# Designing a minibinder for a Hepatospora eriocheir GRIP domain-containing protein

The target is a GRIP domain-containing protein from Hepatospora eriocheir.

Target sequence: MEREDQLIQEIKNLNKTIEDQKIKMNEMNINQLQKNEEINDLNAKLNLLMRENIELKKFKSLSENKLQSQKLRFEVELRKKDVFIHEFKSGSTQDKKQMLNDHLNYYKTQNSILMRFVDLLSKQVNIDCDILKGLCSICKSVNDPFLENFINKIIEDVTNKDTTTIKDIEEKLNKI

Starting binder sequence: SLREAFREFLEDLRKSMEIVMEASEGDATEESIEEVMNIQDGVLDGLMEFVIMLIEEKEEEEEEEE

In silico complex, binder last:
């Protein structure tokens, strides 16, 4: 009958359409899996770049601290030259020899104080951040022949844990 | 690293102590004083690097704990 043949042909057409849609859906699934793989790879690369950015930030901070340390070294060297030249111009040969020996004794005193600081660190005495900032400020600005006074005061403050004295030392150093 | 900065500081300090003592035992000359001044500048520079690194590590630890 014509109606039955027409329905059979419609069913056949619909089955072909369903099969074509299954093929397209499978192609879309494969494409989606490939895109998901790309997203995972990009996320891994992003995480790697984020870790590298953190490392570069650390290197930048270390480089800035080294530059600051070099600037302090140059400032100390210039002040030592100015003091040495000024004192040398006024002295006899014996006075010049005495000035040289006084410089050596000054360095012996500094080294003794630095060894005491090393001894405190080797015993793992807890040194808070304000004490360390005080030491940094002293090394930055001190051209005082008697570094001993400032480092001894910092050693006493570390032992007594008195942070107010460190702040006073920083304020004095900042005026210079 | 912090440990490496401390080792470099200690090595420079040991060198300074030796050279300062040698200069004290001999005649002090402008050349010997200039050498000692240069070495002592290195010692103070090493101390500054070590202290700065120590402060940075302590500040990072405090920020992470907050």
């Amino acid at each position: 009958m014509e109606r039955e043949d027409q329905l059979i042909q419609e069913i056949k057409n619909l089955n072909k359409t369903i099969e074509d849609q299954k093929i397209k859906m499978n192609e879309m699934n494969i494409n989606q899996l490939q895109k998901n793989e790309e997203i995972n790879d990009l996320n891994a690369k992003l995480n790697l770049l984020m870790r590298e950015n953190i490392e570069l930030k650390k290197f930048k901070s270390l480089s800035e601290n080294k530059l600051q340390s070099q600037k302090l070294r140059f400032e100390v060297e210039l002040r030592k030259k100015d003091v040495f030249i000024h004192e040398f111009k006024s002295g006899s040969t014996q006075d010049k020899k005495q000035m040289l020996n006084d410089h050596l004794n000054y360095y012996k005193t500094q080294n003794s104080i630095l060894m005491r600081f090393v001894d405190l660190l080797s015993k793992q005495v807890n040194i808070d951040c304000d004490i360390l900032k005080g030491l940094c400020s002293i090394c930055k600005s001190v051209n005082d022949p008697f570094l001993e006074n400032f480092i001894n005061k910092i050693i006493e403050d570390v032992t007594n844990k008195d942070t107010t004295t460190i702040k006073d030392i920083e304020e004095k150093l900042n005026k210079i | 690293s912090l440990r490496e900065a401390f080792r470099e500081f200690l090595e420079d300090l040991r060198k300074s102590m030796e050279i300062v003592m040698e200069a004290s035992e001999g005649d002090a000359t402008e050349e010997s004083i200039e050498e000692v001044m240069n070495i002592q500048d290195g010692v103070l520079d090493g101390l500054m690097e070590f202290v700065i690194m120590l402060i940075e590590e302590k500040e990072e630890e405090e920020e992470e704990e907050e």

All structures and binding effects described here are computed, not measured.

## Round 1: Leu13 to Gln, Met17 to Glu, Phe50 to Val

In the binder's first helix, Leu13 and Met17 touch target Asn111 and Met115, and Leu13 also meets Leu114. Phe50, in its second helix, rests on target Leu121. What happens if they become Gln, Glu and Val, respectively?

Prediction: The modelled interaction gets weaker, and the starting design stays. The variant cannot be placed reliably, so its contacts are unknown. Losing hydrophobic surface is a plausible cause.

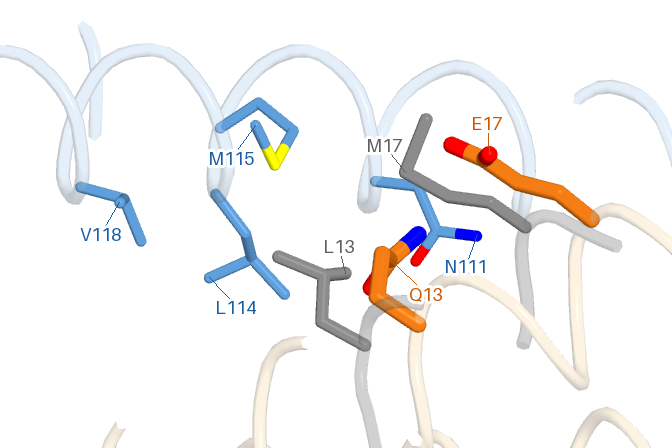
Leu13 to Gln and Met17 to Glu, overlaid on the earlier pose near Asn111, Leu114 and Met115, with old side chains gray, new ones orange and target residues blue. In every panel, a dashed line is a polar contact in that particular model; some don't hold up in repeat predictions, and the text doesn't count them.

## Round 2: Glu34 to Leu

Glu34, in the binder's second helix, has no lasting contact with the target. How does Leu fare there?

Prediction: The binder is much more likely to bind, by the model, and this becomes the best design so far. Leu34 settles against target Phe84 and Ile85, and binder Glu30 also gains contact with Phe84. Leucine probably covers a hydrophobic patch that suits charged glutamate poorly.

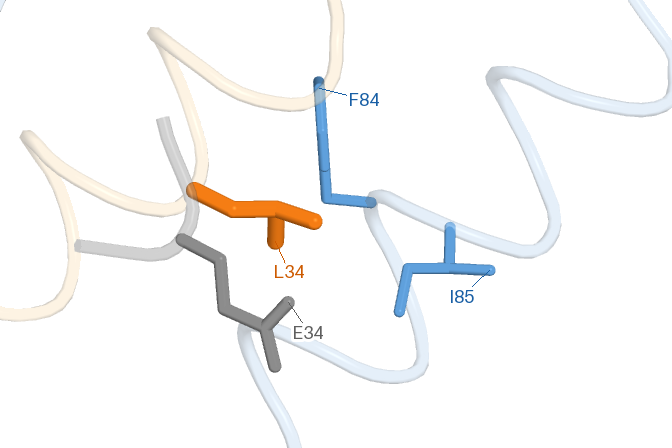
Glu34 to Leu, with target Phe84 and Ile85.

## Round 3: Ile52 to Met

Binder Ile52, in the second helix, touches target Cys136. Does a flexible Met make a difference?

Prediction: The modelled interaction is essentially unchanged, and Ile52 stays. Met52 finds no consistent partner, suggesting that the Cys136 contact contributes little.

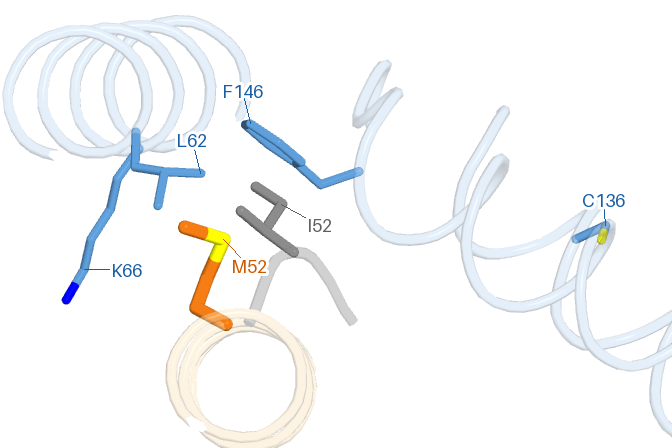
Ile52 to Met, with target Leu62, Lys66, Cys136 and Phe146.

## Round 4: Ile33 to Trp

Binder Ile33 sits among target Phe84, Leu100, His103 and Leu104. What does the larger Trp do here?

Prediction: It is predicted to destabilize the complex greatly and is dropped. Trp33 keeps the other partners but loses Leu104, while binder Leu34 and Met37 lose Phe84. The rigid ring is probably too bulky to let its neighbors sit close.

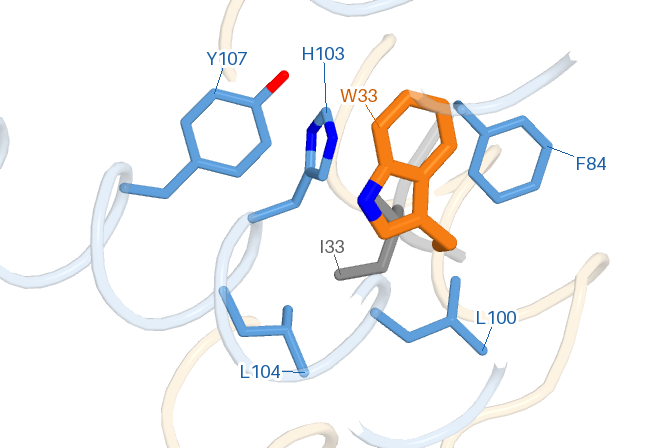
Ile33 to Trp, with target Phe84, Leu100, His103 and Leu104.

## Round 5: Asp41 to Leu, Leu47 to Tyr, Met48 to Phe

Binder Asp41 forms a salt bridge with target Lys81, close to the like-charged Glu77. Leu47 touches target Phe117, and Met48 touches Cys139 and Lys140. What follows from Leu, Tyr and Phe in their places?

Prediction: The set is expected to hurt badly and is discarded. On the target, Leu41 meets Phe74 and Glu77; Tyr47 meets Leu114, Phe117 and Leu147; and Phe48 meets Arg73 and Phe150. The lost salt bridge or crowding by the rings may outweigh these contacts.

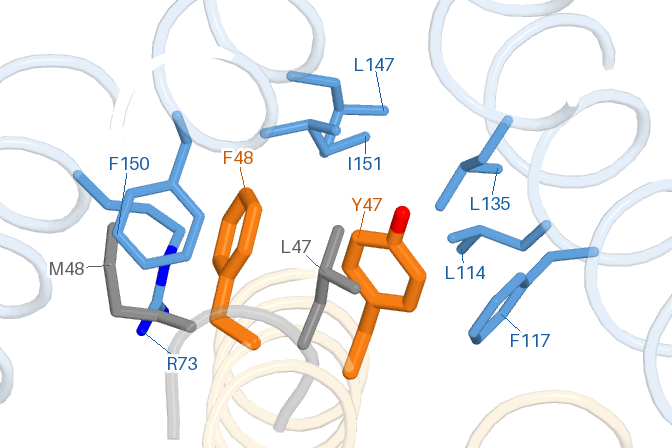
Leu47 to Tyr and Met48 to Phe, with target Arg73, Leu114, Phe117, Leu147 and Phe150.

## Round 6: Met37 to Tyr, Lys58 to His

Binder Met37 lies among target Lys80, Lys81, Phe84 and Tyr107. Binder Lys58 hydrogen-bonds to target Asn126 and the Ile127 backbone. How do Tyr37 and His58 compare?

Prediction: The modelled interaction gets far weaker, so neither is kept. Tyr37 hydrogen-bonds to target His103 but leaves Lys80 and Phe84, and His58 only grazes target Asp168 and Lys172. The binder shifts, and its Glu30 and Leu34 lose Phe84 too. A poorly fitting ring or the lost Lys58 bonds could be responsible.

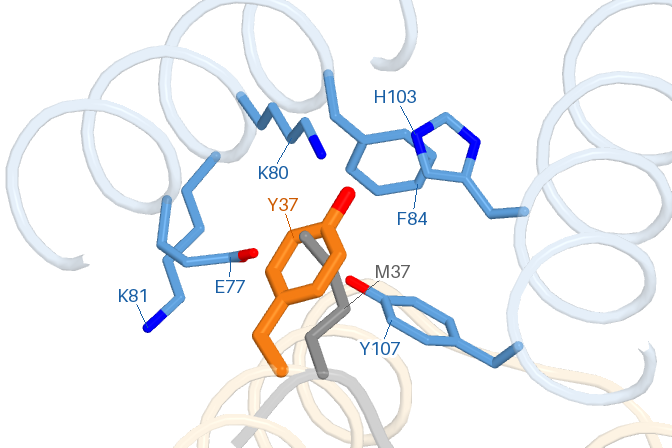
Met37 to Tyr, with target Lys80, Lys81, Phe84, His103 and Tyr107.

## Round 7: Asp12 to Lys, Gln40 to Ala, Met48 to Ala

Binder Asp12 has no regular partner. Gln40 touches target Tyr107 and hydrogen-bonds to Gln110 and Asn111, while Met48 touches target Cys139 and Lys140. What comes of Lys at 12 and Ala at the other two?

Prediction: Together they are predicted to stabilize the complex, giving a new best design so far. Lys12 stays free, Ala40 keeps only Tyr107, and Ala48 meets target Arg73. Binder Leu2 and Phe6 gain target Lys172 and Leu173, respectively. Smaller side chains may let the helix settle better despite the lost hydrogen bonds, but no mutation can be credited alone.

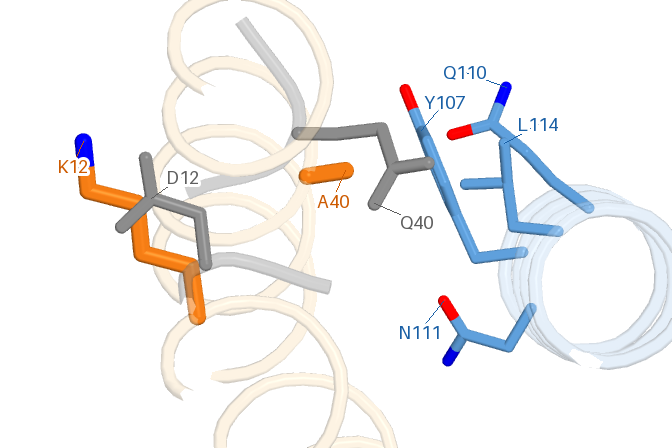
Gln40 to Ala and Asp12 to Lys, with target Tyr107, Gln110 and Asn111.

## Round 8: Val51 to Arg

Binder Val51 rests against target Phe146 and Phe150. What is the effect of Arg?

Prediction: By the model, the variant is less likely to bind, and Val51 stays. The binder moves, and Arg51 lies beside target Lys153 instead of the rings. It probably trades a snug hydrophobic fit for repulsion between positive charges.

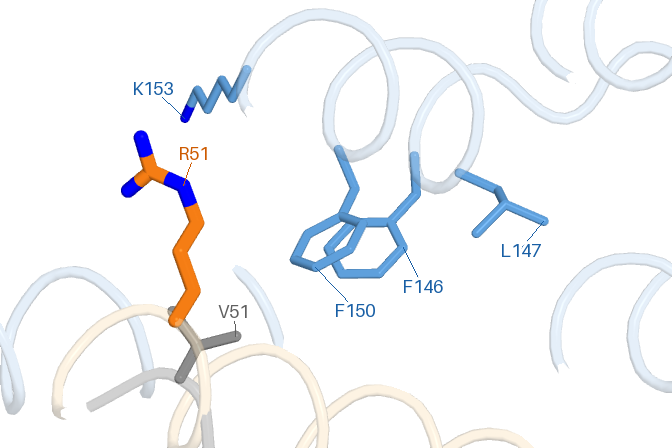
Val51 to Arg, with target Phe146, Phe150 and Lys153.

## Round 9: Ser24 to Ala

Ser24, late in the binder's first helix, hydrogen-bonds to target Lys108. What if it becomes Ala?

Prediction: The mutation is expected to hurt and is not kept. Ala24 only brushes target Leu104 and Lys108. It has no hydroxyl to accept a hydrogen bond from lysine, which likely explains the loss.

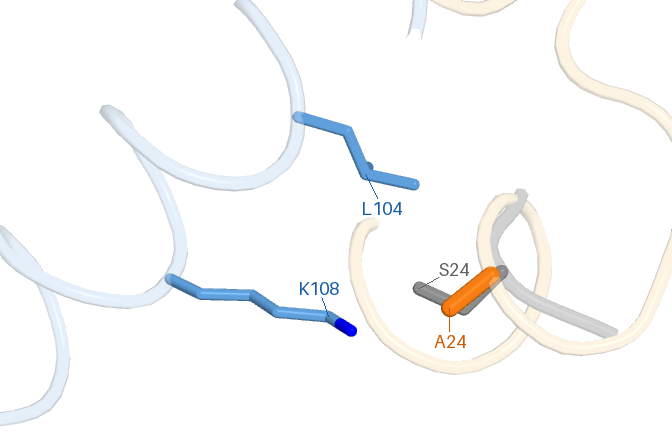
Ser24 to Ala, with target Leu104 and Lys108.

## Round 10: Glu30 to Arg, Asp41 to Asn

Binder Glu30 lies against target Phe84 and Phe88, and Asp41 pairs with target Lys81 beside Glu77. How does the design respond to Arg30 and Asn41?

Prediction: The pair is predicted to destabilize the complex severely and is set aside. Arg30 keeps both rings, while neutral Asn41 touches Glu77 but loses the salt bridge. Round 5 lost that bridge too, which hints at its value, though neither round isolates it.

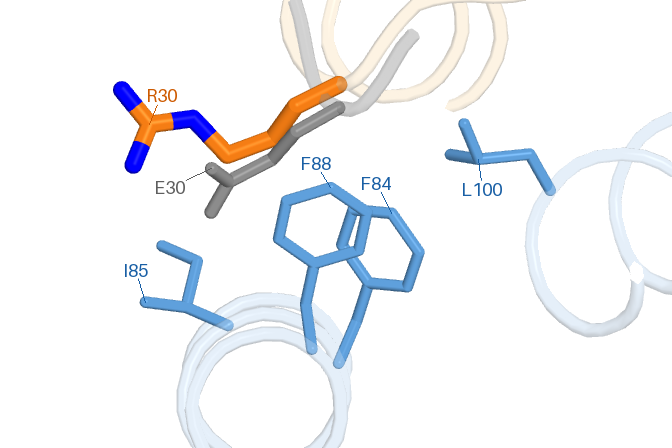
Glu30 to Arg, with target Phe84, Ile85 and Phe88.

## Round 11: Glu30 to Met, Ile39 to Val

Binder Glu30 touches target Phe84 and Phe88, whereas Ile39 has no stable contact. What do Met30 and Val39 bring?

Prediction: The modelled interaction gets stronger, and both join the best design so far. Met30 keeps the rings and adds target Ile85, while Val39 remains out of contact. An uncharged side chain on this hydrophobic patch is the likelier explanation, although Val39 may contribute.

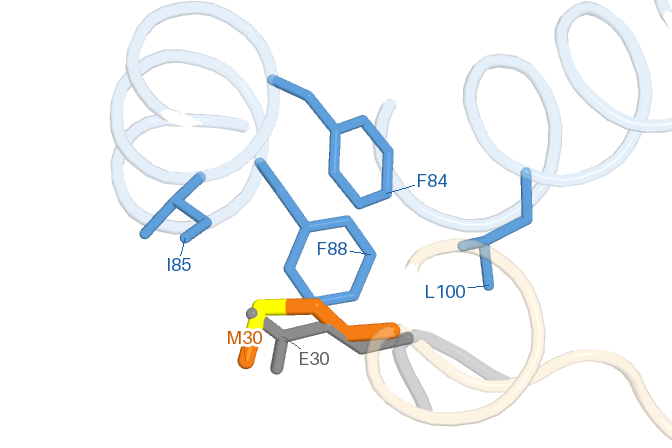
Glu30 to Met, with target Phe84, Ile85 and Phe88.

## Round 12: Met37 to Val, Glu57 to Lys

Binder Met37 reaches target Lys80, Lys81, Phe84 and Tyr107, and Glu57 skims target Lys172. Where do Val37 and Lys57 leave the design?

Prediction: It is far less likely to bind, by the model, so both are dropped. Val37 loses Lys80 and Phe84, Lys57 has no regular partner, and binder Leu34 loses target Phe84 and Ile85. Valine may be too short here, though the charge reversal could also matter.

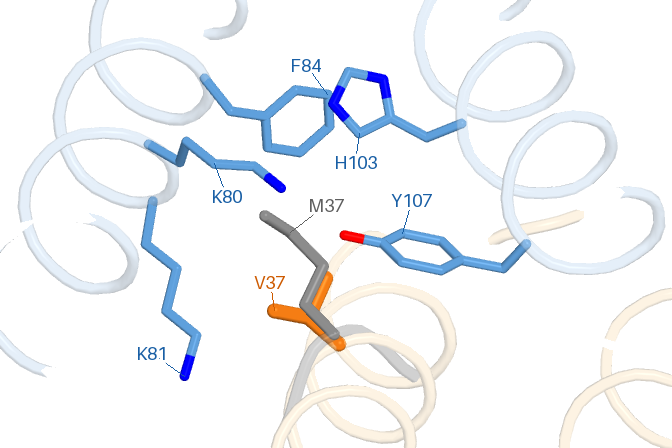
Met37 to Val, with target Lys80, Lys81, Phe84 and Tyr107.

## Round 13: Leu13 to Phe, Val36 to Thr, Leu54 to Thr

Binder Leu13 touches target Asn111, Leu114 and Met115. Val36 meets target Tyr107, and Leu54 meets target Ile169. What about Phe at 13 and Thr at the other two?

Prediction: The combination is expected to hurt greatly and is not carried forward. No dependable pose emerges, so contacts cannot explain the result. The ring may crowd its site, or the polar threonines may suit their hydrophobic partners poorly.

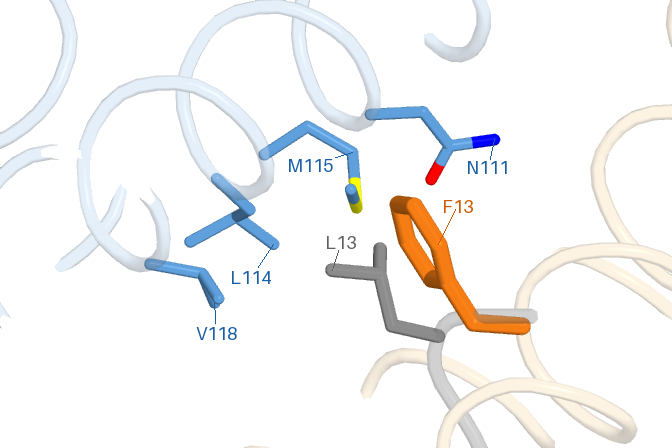
Leu13 to Phe, overlaid on the earlier pose near target Asn111, Leu114 and Met115.

## Round 14: Leu2 to His, Arg3 to Asn

Binder Leu2 touches target Lys172 and Leu173. Arg3 touches target Ile176 and hydrogen-bonds to the backbone of Leu173 and Lys175. How do His2 and Asn3 perform?

Prediction: The modelled interaction weakens, and the original residues stay. Neither replacement holds a contact, and binder Phe6 and Phe50 lose target Leu173. Leucine's hydrophobic surface and arginine's reach probably help secure the target's C-terminal end.

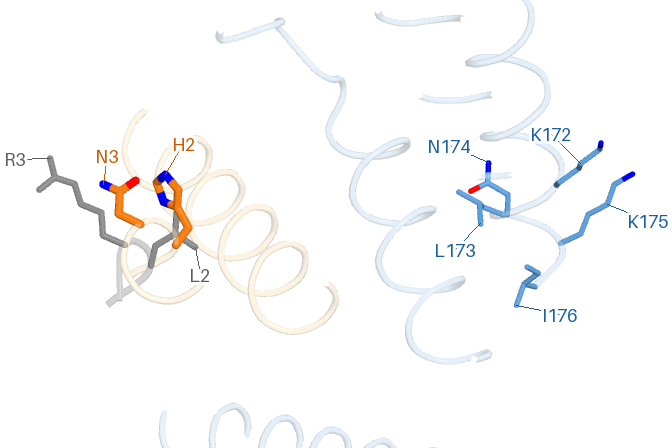
Leu2 to His and Arg3 to Asn, with target Lys172, Leu173, Lys175 and Ile176.

## Round 15: Phe50 to His

Binder Phe50 contacts target Leu121 and Leu173. What happens with a His ring instead?

Prediction: A large destabilization of the complex is predicted, so Phe50 stays. His50 scarcely reaches Leu121, the binder shifts, and its Phe6 loses target Val118 and Leu173. The smaller, polar ring apparently cannot hold this hydrophobic cluster together.

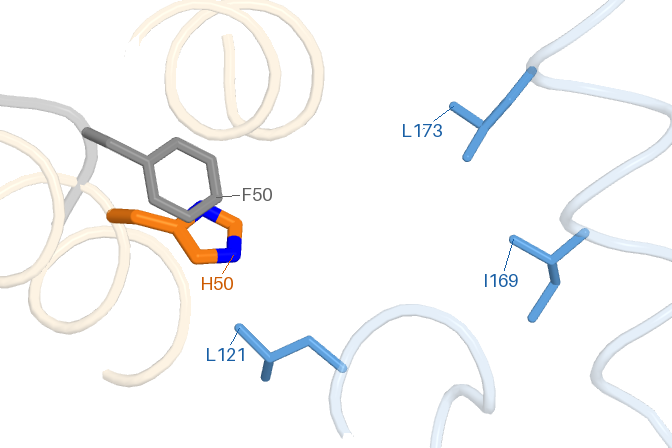
Phe50 to His, with target Leu121, Ile169 and Leu173.

## Round 16: Leu34 to Val, Val51 to Trp

Binder Leu34 touches target Lys81, Phe84 and Ile85, and Val51 touches target Phe146, Leu147 and Phe150. What results from Val34 and Trp51?

Prediction: The pair is expected to hurt and is left out. Val34 loses Lys81, and Trp51 leaves its site for target Ile169 as the binder shifts. Like Arg earlier, Trp may be too large here, though the shorter Val34 could share the blame.

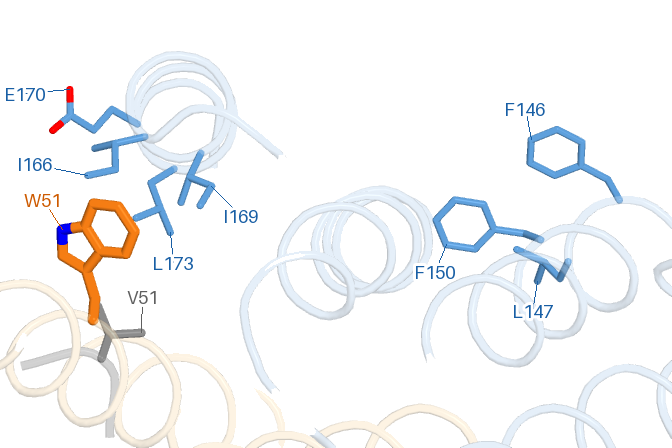
Val51 to Trp, with target Phe146, Leu147, Phe150 and Ile169.

## The final design

The best design overall comes from round 11 and carries Asp12 to Lys, Glu30 to Met, Glu34 to Leu, Ile39 to Val, Gln40 to Ala and Met48 to Ala. By the model, it is far more likely to bind than the starting design, and its interface is predicted with confidence.

Final binder sequence: SLREAFREFLEKLRKSMEIVMEASEGDATMESILEVMNVADGVLDGLAEFVIMLIEEKEEEEEEEE

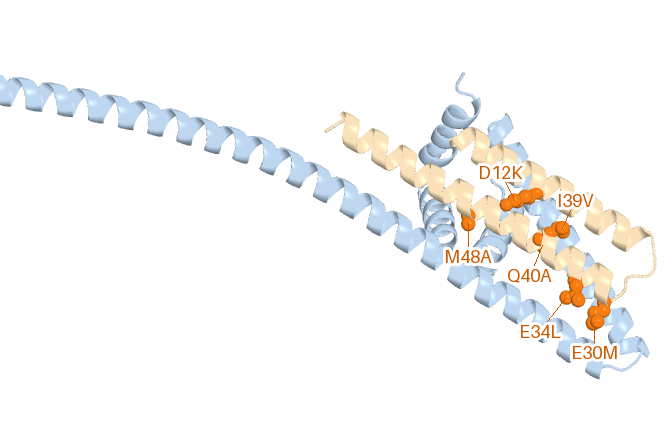
The final complex, with the target pale blue, the binder pale orange and side chains that differ from the start as orange spheres.

## What this target wants from a binder

The predictions favor medium-sized hydrophobic side chains around target Phe84, Ile85 and Phe88. Binder Leu34 has the clearest support, alongside Ile33 and, from combined mutations, Met30 and Met37. They also favor Phe50 against target Leu121 and Leu173, and compact Val51 against target Phe146, Leu147 and Phe150. Less certainly, they favor keeping binder Leu13 and Met17 on target Met115, and Leu2 and Arg3 at the target's C-terminal end.

Among polar contacts, the model favors the hydrogen bond from binder Ser24 to target Lys108, and probably the salt bridge from binder Asp41 to target Lys81. Alanine suffices at binder positions 40 and 48, and position 52 accepts Ile or Met.

The predictions argue against bulky rings at snug binder positions such as 33, and perhaps 37 and 51, against polar side chains in the hydrophobic clusters, and against positive charge near target Lys153.